# Editing a minibinder against a CheW-like domain

The target, a CheW-like domain-containing protein from Acidobacteriota: MKQRTDAVVTLSGGLTTQGCFFIAGGSARHTGPERVGDLLNSESGFFPFEIQSVGRAHTVLYNRHQVVMVALGGDEARGDPGYDVATRRFVSVLLSNGQRIVGAVRVYRPEGRDRLSDWARQPEPFRYFETADGMTLIVNVAHIIEVNEVTQS

The starting design, a helical minibinder of 67 residues: SPMERVREQFKGAFEFYRRKKDLRFRNLFLQDFNVYVGNLDITKEEYKEMLKEVEEKLDEIEKEILS

This is the structural model for those sequences.
Amino acid sequence: MKQRTDAVVTLSGGLTTQGCFFIAGGSARHTGPERVGDLLNSESGFFPFEIQSVGRAHTVLYNRHQVVMVALGGDEARGDPGYDVATRRFVSVLLSNGQRIVGAVRVYRPEGRDRLSDWARQPEPFRYFETADGMTLIVNVAHIIEVNEVTQS
Amino acid sequence: SPMERVREQFKGAFEFYRRKKDLRFRNLFLQDFNVYVGNLDITKEEYKEMLKEVEEKLDEIEKEILS
């Protein structure tokens, strides 16, 4: 049985929707339930999303390549091994829709090889960001124009 | 009308905000609003009216959350 995970999805073309992902109760990749990040980083091109409308809900298939970012109320990134000790880099990110986000990324690499450039070389198409107020974002690297390291404020 | 389209466009966001009760979404929805209206050919006065309506609705929801 799949569970619903609430999210706000920002798509190319200026469209933003609110609703939920359908998340499996387990994952072959780790203990615990599948995460939205796992789903987005899978090899499938389309995923189902339930759009929550007033009084009605309906399911659409979204093309993952058209997802700019996803905002979550939860903190699924905390399940990554080494989350508490991973190097944090504070960054400013310019997205393809003109939006700029400021937050932190975690670099899961050994000391000495944990720079922002090492983060940039990682293979995952979708990456976790945390805003200053603790919101978890999942950002599509293909929609990132630039990433710059900034002073934490 | 542009005003009616903004109301319809953000109806889902307001419902989501009420259900989630997470104040961190205010800034996200304001950013979404600015992206959306940036694609519209509207006057400065129309922008101010639309922004006021969205902010008033967000304030209303936040009062419900905090009460």

The site spans target strands carrying Asp6, Val8, Thr16, Gln18, Ala71 and Met135, and loops carrying Val54, Gly73 and Asp133. The binder meets it with its first two helices. Every structure and binding effect here is computed, not measured. Each candidate is compared with the reference, the best design up to that point, and edits are always to the binder.

## Lysine 11 to glutamate, alanine 13 to glycine, arginine 24 to leucine, aspartate 32 to valine

What is the binding verdict on these edits? Unfavorable: predicted binding is far weaker.

No reliable complex emerges. In the reference, binder Arg24 hydrogen-bonds to the backbone of target Gly73 and Gly134, which leucine's side chain cannot do. Glycine may also loosen helix 1 where Ala13 bonds to target Gln18. No single edit can be blamed.

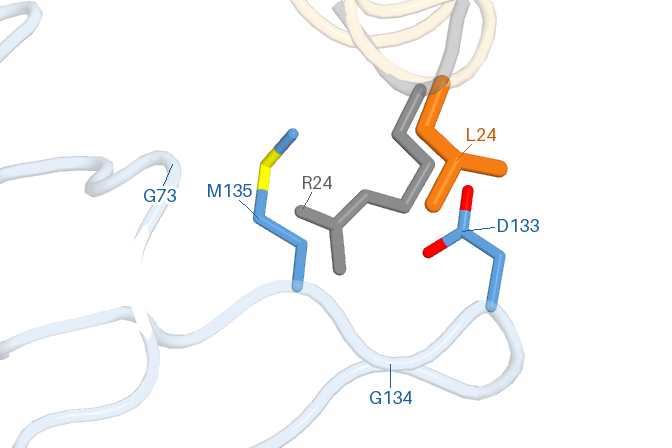
Arginine 24 to leucine, overlaid on the reference pose near target Gly73 and Gly134, with the old side chain gray, the new one orange and target residues blue. In every panel, a dashed line is a polar contact in that particular model; only those that persist from model to model count as bonds in the text.

## Glycine 12 to asparagine, arginine 24 to tyrosine, phenylalanine 29 to tryptophan

Is binding impaired by this set? Yes, severely, according to the prediction.

The binder's placement becomes uncertain. Tyrosine lacks Arg24's charge and flexible reach, while tryptophan may crowd target Val8, where Phe29 sits. Asparagine adds bulk where Gly12 only grazes target Gln18.

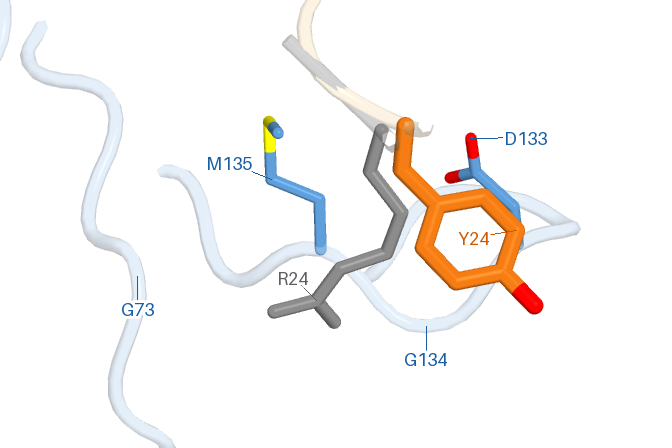
Arginine 24 to tyrosine, overlaid on the reference pose near target Gly73, Asp133 and Gly134.

## Aspartate 32 to alanine

Does this candidate lose or gain affinity? It gains predicted affinity and becomes the reference.

Both side chains rest against target Thr16 from helix 2, and binder Phe29 now also touches target Gln18. Alanine probably helps by sparing a charge from partial burial and by favoring the helix.

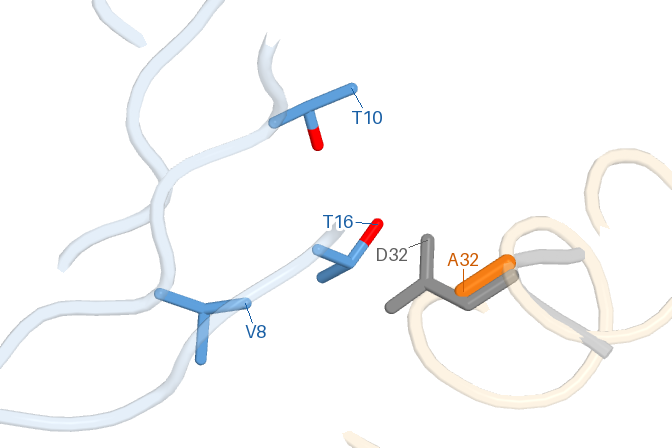
Aspartate 32 to alanine, with target Val8, Thr10 and Thr16.

## Aspartate 22 to serine

Is this edit bad news for binding? Yes, predicted binding suffers greatly.

Asp22, in the binder loop before helix 2, only brushes target Gly73, so its contacts do not explain why a dependable pose disappears. Its short, charged side chain may organize the turn that positions Arg24.

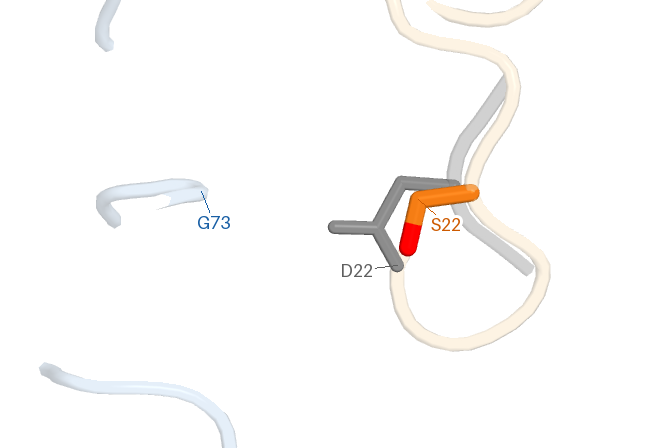
Aspartate 22 to serine, overlaid on the reference pose beside target Gly73.

## Lysine 11 to glutamate, arginine 24 to lysine, leucine 28 to arginine, alanine 32 to proline

How does binding fare with these edits? Unfavorably: it is predicted to be much weaker.

No convincing arrangement is found. Lysine keeps Arg24's charge but not its broad hydrogen-bonding head. Arginine puts a charge where Leu28 covers nonpolar target Val8 and Ala71, and proline likely distorts helix 2.

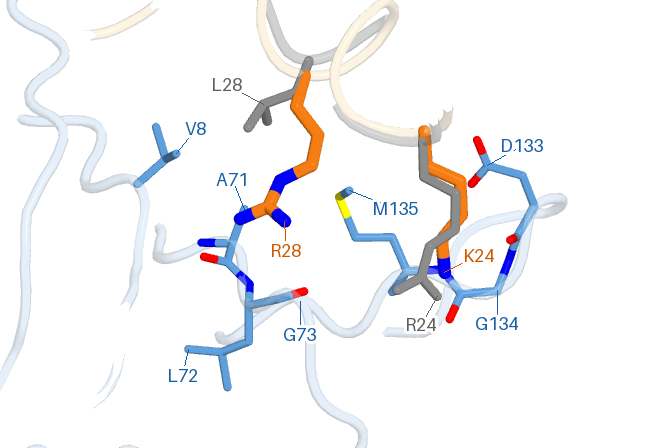
Leucine 28 to arginine and arginine 24 to lysine, overlaid on the reference pose near target Val8, Ala71 and Gly134.

## Glutamate 15 to alanine

Does this edit impair binding? No, predicted binding is preserved, and the reference stays.

Glu15 leans from helix 1 onto target Val54, which alanine scarcely reaches. A carboxylate has no charged partner in valine, so this contact probably contributes little.

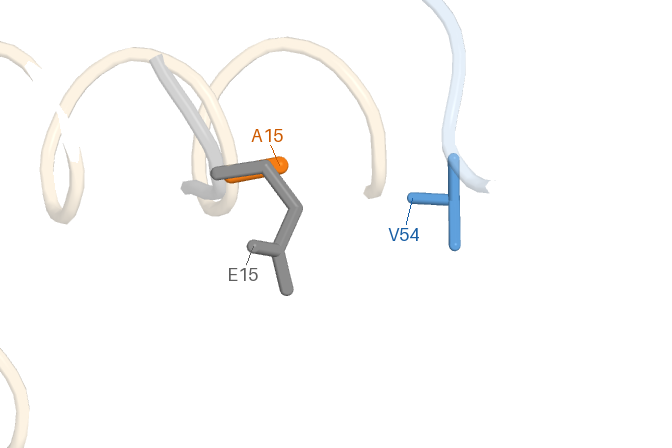
Glutamate 15 to alanine, beside target Val54.

## Lysine 11 to arginine, glutamate 15 to alanine, arginine 19 to proline, phenylalanine 29 to valine

Is affinity lost or gained here? A great deal of predicted affinity is lost.

The complex is no longer well defined. Proline removes Arg19's salt bridge to target Asp6 and hydrogen bond to Gln52, and may disrupt helix 1. Valine offers less surface than Phe29 to target Val8 and Gln18. Ala15, tolerated alone, is an unlikely cause.

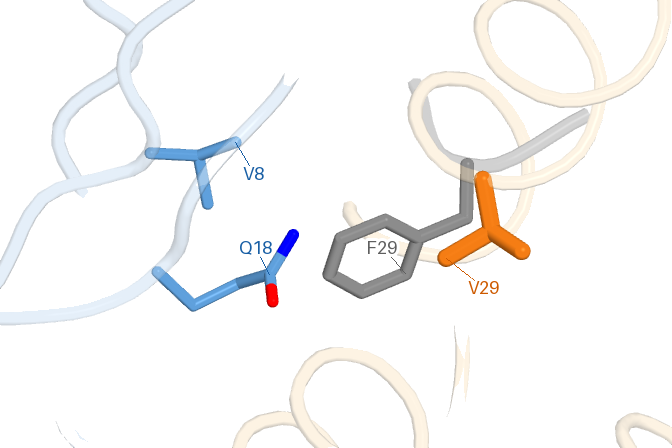
Phenylalanine 29 to valine, overlaid on the reference pose near target Val8 and Gln18.

## Leucine 28 to valine

Does this edit spell trouble for binding? No, the prediction is neutral, and the reference is unchanged.

Valine keeps leucine's contact with target Val8 and Ala71 and also touches Met135. This nonpolar patch appears to accept either branched hydrocarbon.

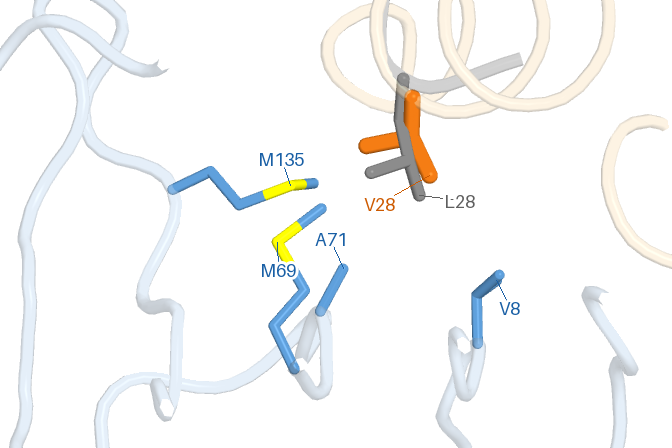
Leucine 28 to valine, with target Val8, Ala71 and Met135.

## Phenylalanine 25 to tyrosine, glycine 38 to lysine, asparagine 39 to arginine

What is the verdict on this trio? Favorable: predicted binding is stronger, and the candidate becomes the reference.

Asn39 hardly reaches target Gly13 and Gly14, whereas the longer arginine lies against both and hydrogen-bonds to Gly13's backbone. Tyr25 stays on target Val8 and Met135 but gives up phenylalanine's packing against Gly73. Lys38 makes no lasting target contact, though it may steady helix 2. The credit cannot be divided.

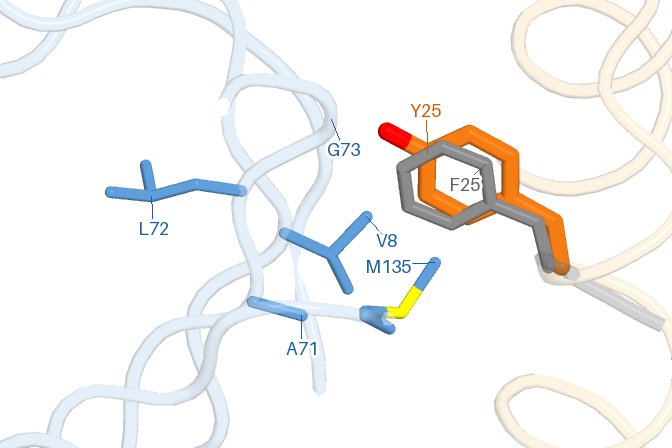
Phenylalanine 25 to tyrosine, with target Val8, Gly73 and Met135.

## Lysine 11 to glutamine, alanine 13 to glycine, arginine 24 to valine

Is binding harmed by these edits? Yes, it is predicted to fall sharply.

The binder finds no trustworthy position. Valine is short and nonpolar, so it cannot replace Arg24's bonds to the target backbone. Glycine may weaken helix 1, and glutamine alters Lys11, which rests on target Val54.

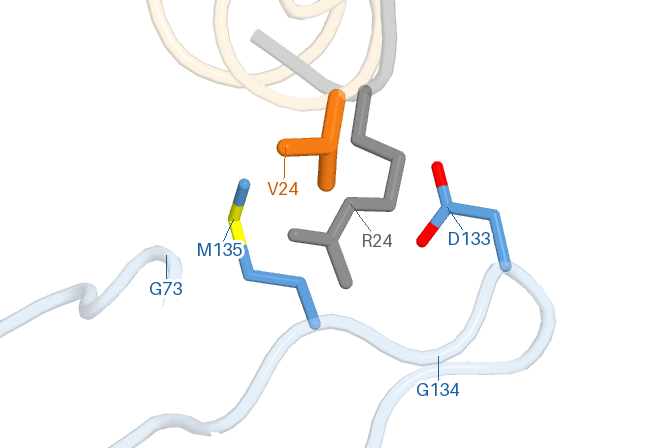
Arginine 24 to valine, overlaid on the reference pose near target Gly73, Gly134 and Met135.

## Arginine 19 to lysine, arginine 24 to tryptophan, phenylalanine 29 to asparagine, alanine 32 to phenylalanine

Does affinity rise or fall? Predicted affinity falls a long way.

With no credible pose, the cause is open. Lys19 could still pair with target Asp6, but rigid tryptophan is a poor mimic of Arg24. Asparagine removes the ring covering target Val8, and phenylalanine may be too large beside target Thr16.

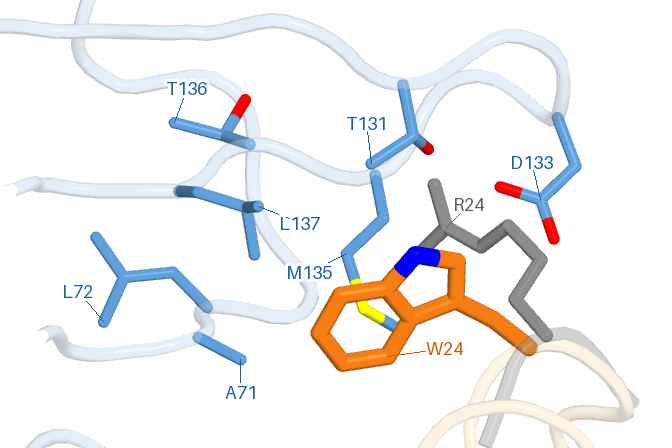
Arginine 24 to tryptophan, overlaid on the reference pose near target Leu72, Asp133 and Met135.

## Lysine 11 to alanine, tyrosine 25 to isoleucine, leucine 28 to alanine, phenylalanine 29 to tyrosine

Is this combination bad news? Yes, the modelled binding is far poorer.

Again the placement is unreliable. Binder Tyr25, Leu28 and Phe29 surround target Val8, and shrinking the first two plausibly hollows out that cluster. Alanine also shortens the side chain touching target Val54.

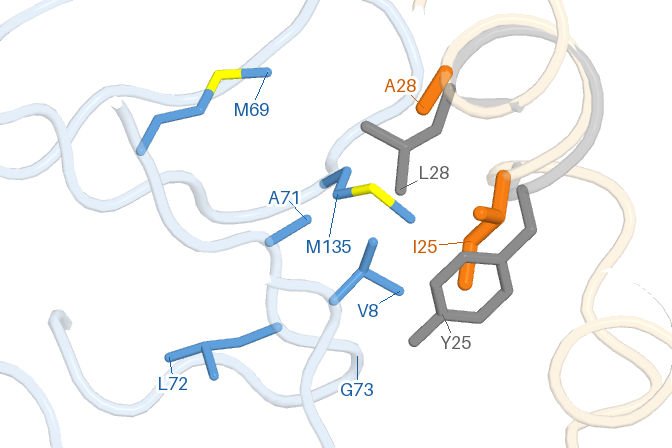
Leucine 28 to alanine and tyrosine 25 to isoleucine, overlaid on the reference pose near target Val8, Ala71 and Met135.

## Glutamate 15 to alanine, leucine 28 to valine, lysine 48 to glutamine, glutamate 62 to aspartate

What is the verdict on these four? Favorable: predicted binding strengthens, making this the reference.

Val28 stays on target Val8 and Ala71, Ala15 mostly withdraws from target Val54, and the helix 3 edits make no steady target contact. Binder Tyr25 gains a hydrogen bond to target Gly73's backbone. Meanwhile, binder Ala13 and Gln31 lose their bonds to target Gln18 and Gln99 respectively, and Phe29 leaves Gln18. Ala15 and Val28 were each neutral on an earlier reference, and the contacts do not clearly explain the gain.

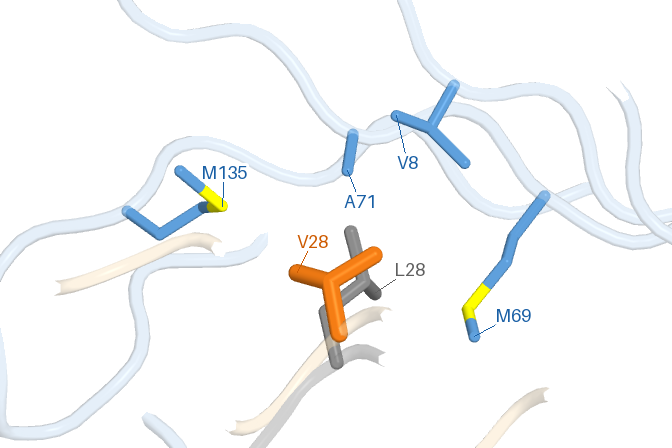
Leucine 28 to valine, with target Val8, Met69, Ala71 and Met135.

## Alanine 13 to phenylalanine, phenylalanine 16 to tyrosine, lysine 20 to phenylalanine

Do these edits impair binding? Yes, heavily, by prediction.

No settled complex results. Phenylalanine cannot keep Lys20's salt bridge to target Asp6. Tyrosine adds a hydroxyl where Phe16 fits against target Asp6, Val8 and Gln18, and a ring at position 13 may crowd helix 1.

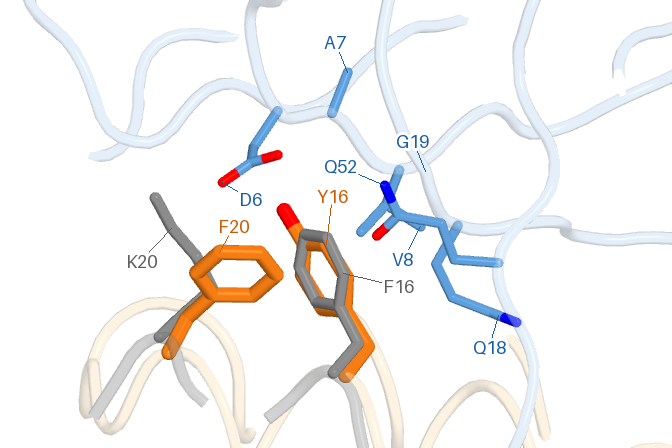
Phenylalanine 16 to tyrosine and lysine 20 to phenylalanine, overlaid on the reference pose near target Asp6, Val8 and Gln18.

## Aspartate 22 to glutamate, alanine 32 to valine, arginine 39 to glutamate

Does this candidate gain or lose affinity? It is predicted to lose a great deal.

Its pose is doubtful. Glutamate keeps Asp22's charge but lengthens it, possibly upsetting the loop. Valine is bulkier than alanine against target Thr16, and Glu39 reverses the charge beside target Gly13 and Gly14.

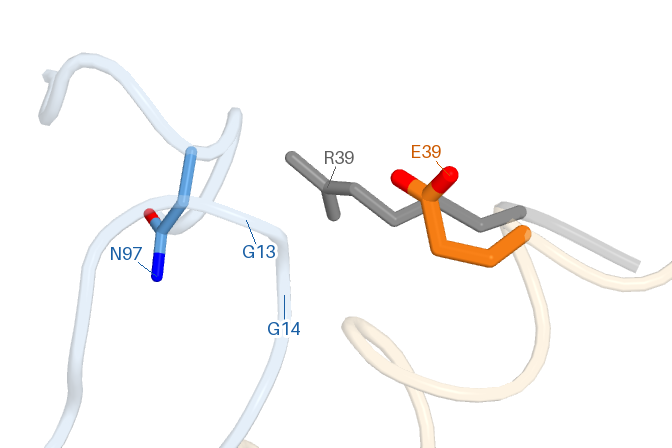
Arginine 39 to glutamate, overlaid on the reference pose near target Gly13, Gly14 and Asn97.

## Lysine 20 to glutamine, aspartate 22 to alanine, tyrosine 36 to tryptophan, arginine 39 to methionine

Is this set bad news for binding? Yes, predicted binding drops steeply.

No binding mode is well supported. The edits remove the charge pairing with target Asp6, replace the sensitive loop aspartate, enlarge the ring on target Leu15 and neutralize the residue on target Gly13 and Gly14. Any of these could contribute.

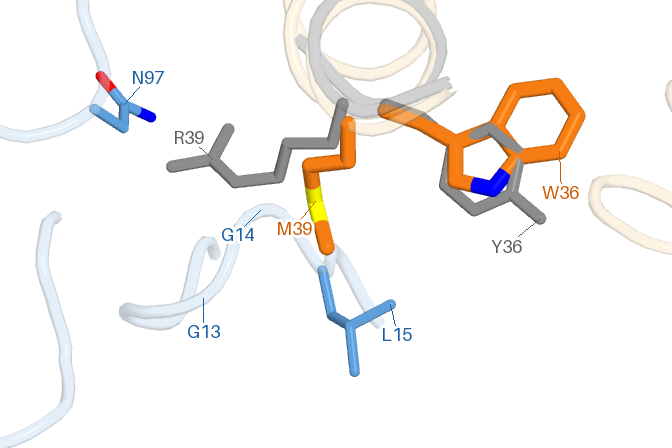
Arginine 39 to methionine and tyrosine 36 to tryptophan, overlaid on the reference pose near target Gly13, Gly14 and Leu15.

## Proline 2 to alanine, tyrosine 25 to phenylalanine, phenylalanine 29 to tyrosine

Where do these edits leave binding? Weaker, by prediction, so the reference stands.

Both rings still touch target Val8. Phe25 packs against target Gly73 but loses the hydrogen bond to its backbone, while Tyr29 gains one to target Gln18. Position 2 stays clear of the interface. The hydroxyl may be more useful at 25 than at 29, though neither edit is isolated.

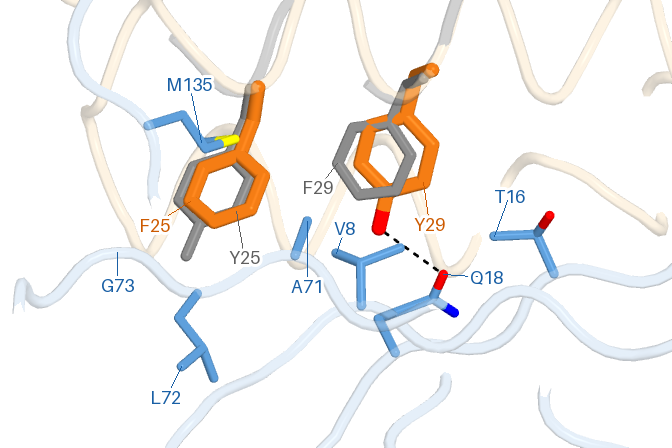
Tyrosine 25 to phenylalanine and phenylalanine 29 to tyrosine, with target Val8, Gln18 and Gly73.

## What this target wants from a binder

The best design overall: SPMERVREQFKGAFAFYRRKKDLRYRNVFLQAFNVYVKRLDITKEEYQEMLKEVEEKLDEIDKEILS

It carries Ala15, Tyr25, Val28, Ala32, Lys38, Arg39, Gln48 and Asp62. Its modelled interface is confident, and its predicted binding is far better than the starting design's.

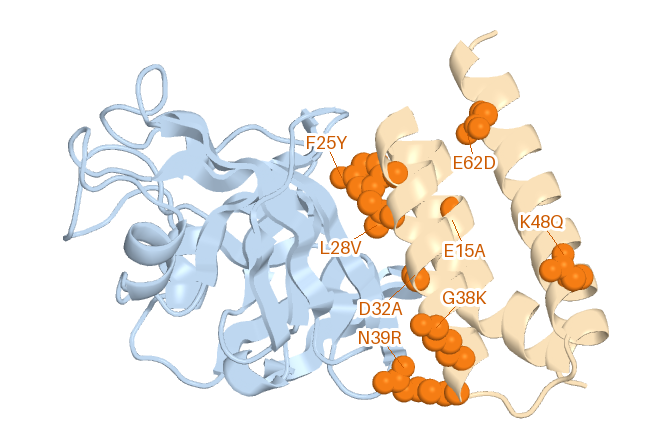
The final complex, with the target pale blue, the binder pale orange and side chains that differ from the start as orange spheres.

The predictions favor a nonpolar cluster around target Val8, made of binder Phe16, Tyr25, Phe29 and valine or leucine at 28. Around it, positive Arg19 and Lys20 pair with target Asp6, while Arg24 and the Tyr25 hydroxyl bond to exposed target backbone. Further along helix 2, small, uncharged Ala32 suits target Thr16, and Val35, Tyr36 and Arg39 cover the target stretch from Gly13 to Leu15.

The predictions argue against replacing Asp22, despite its minimal contact. They also disfavor replacing Arg24, removing the positive charges near target Asp6, hollowing or charging the nonpolar cluster, and putting proline within the binding helices, although those warnings rest on combined edits.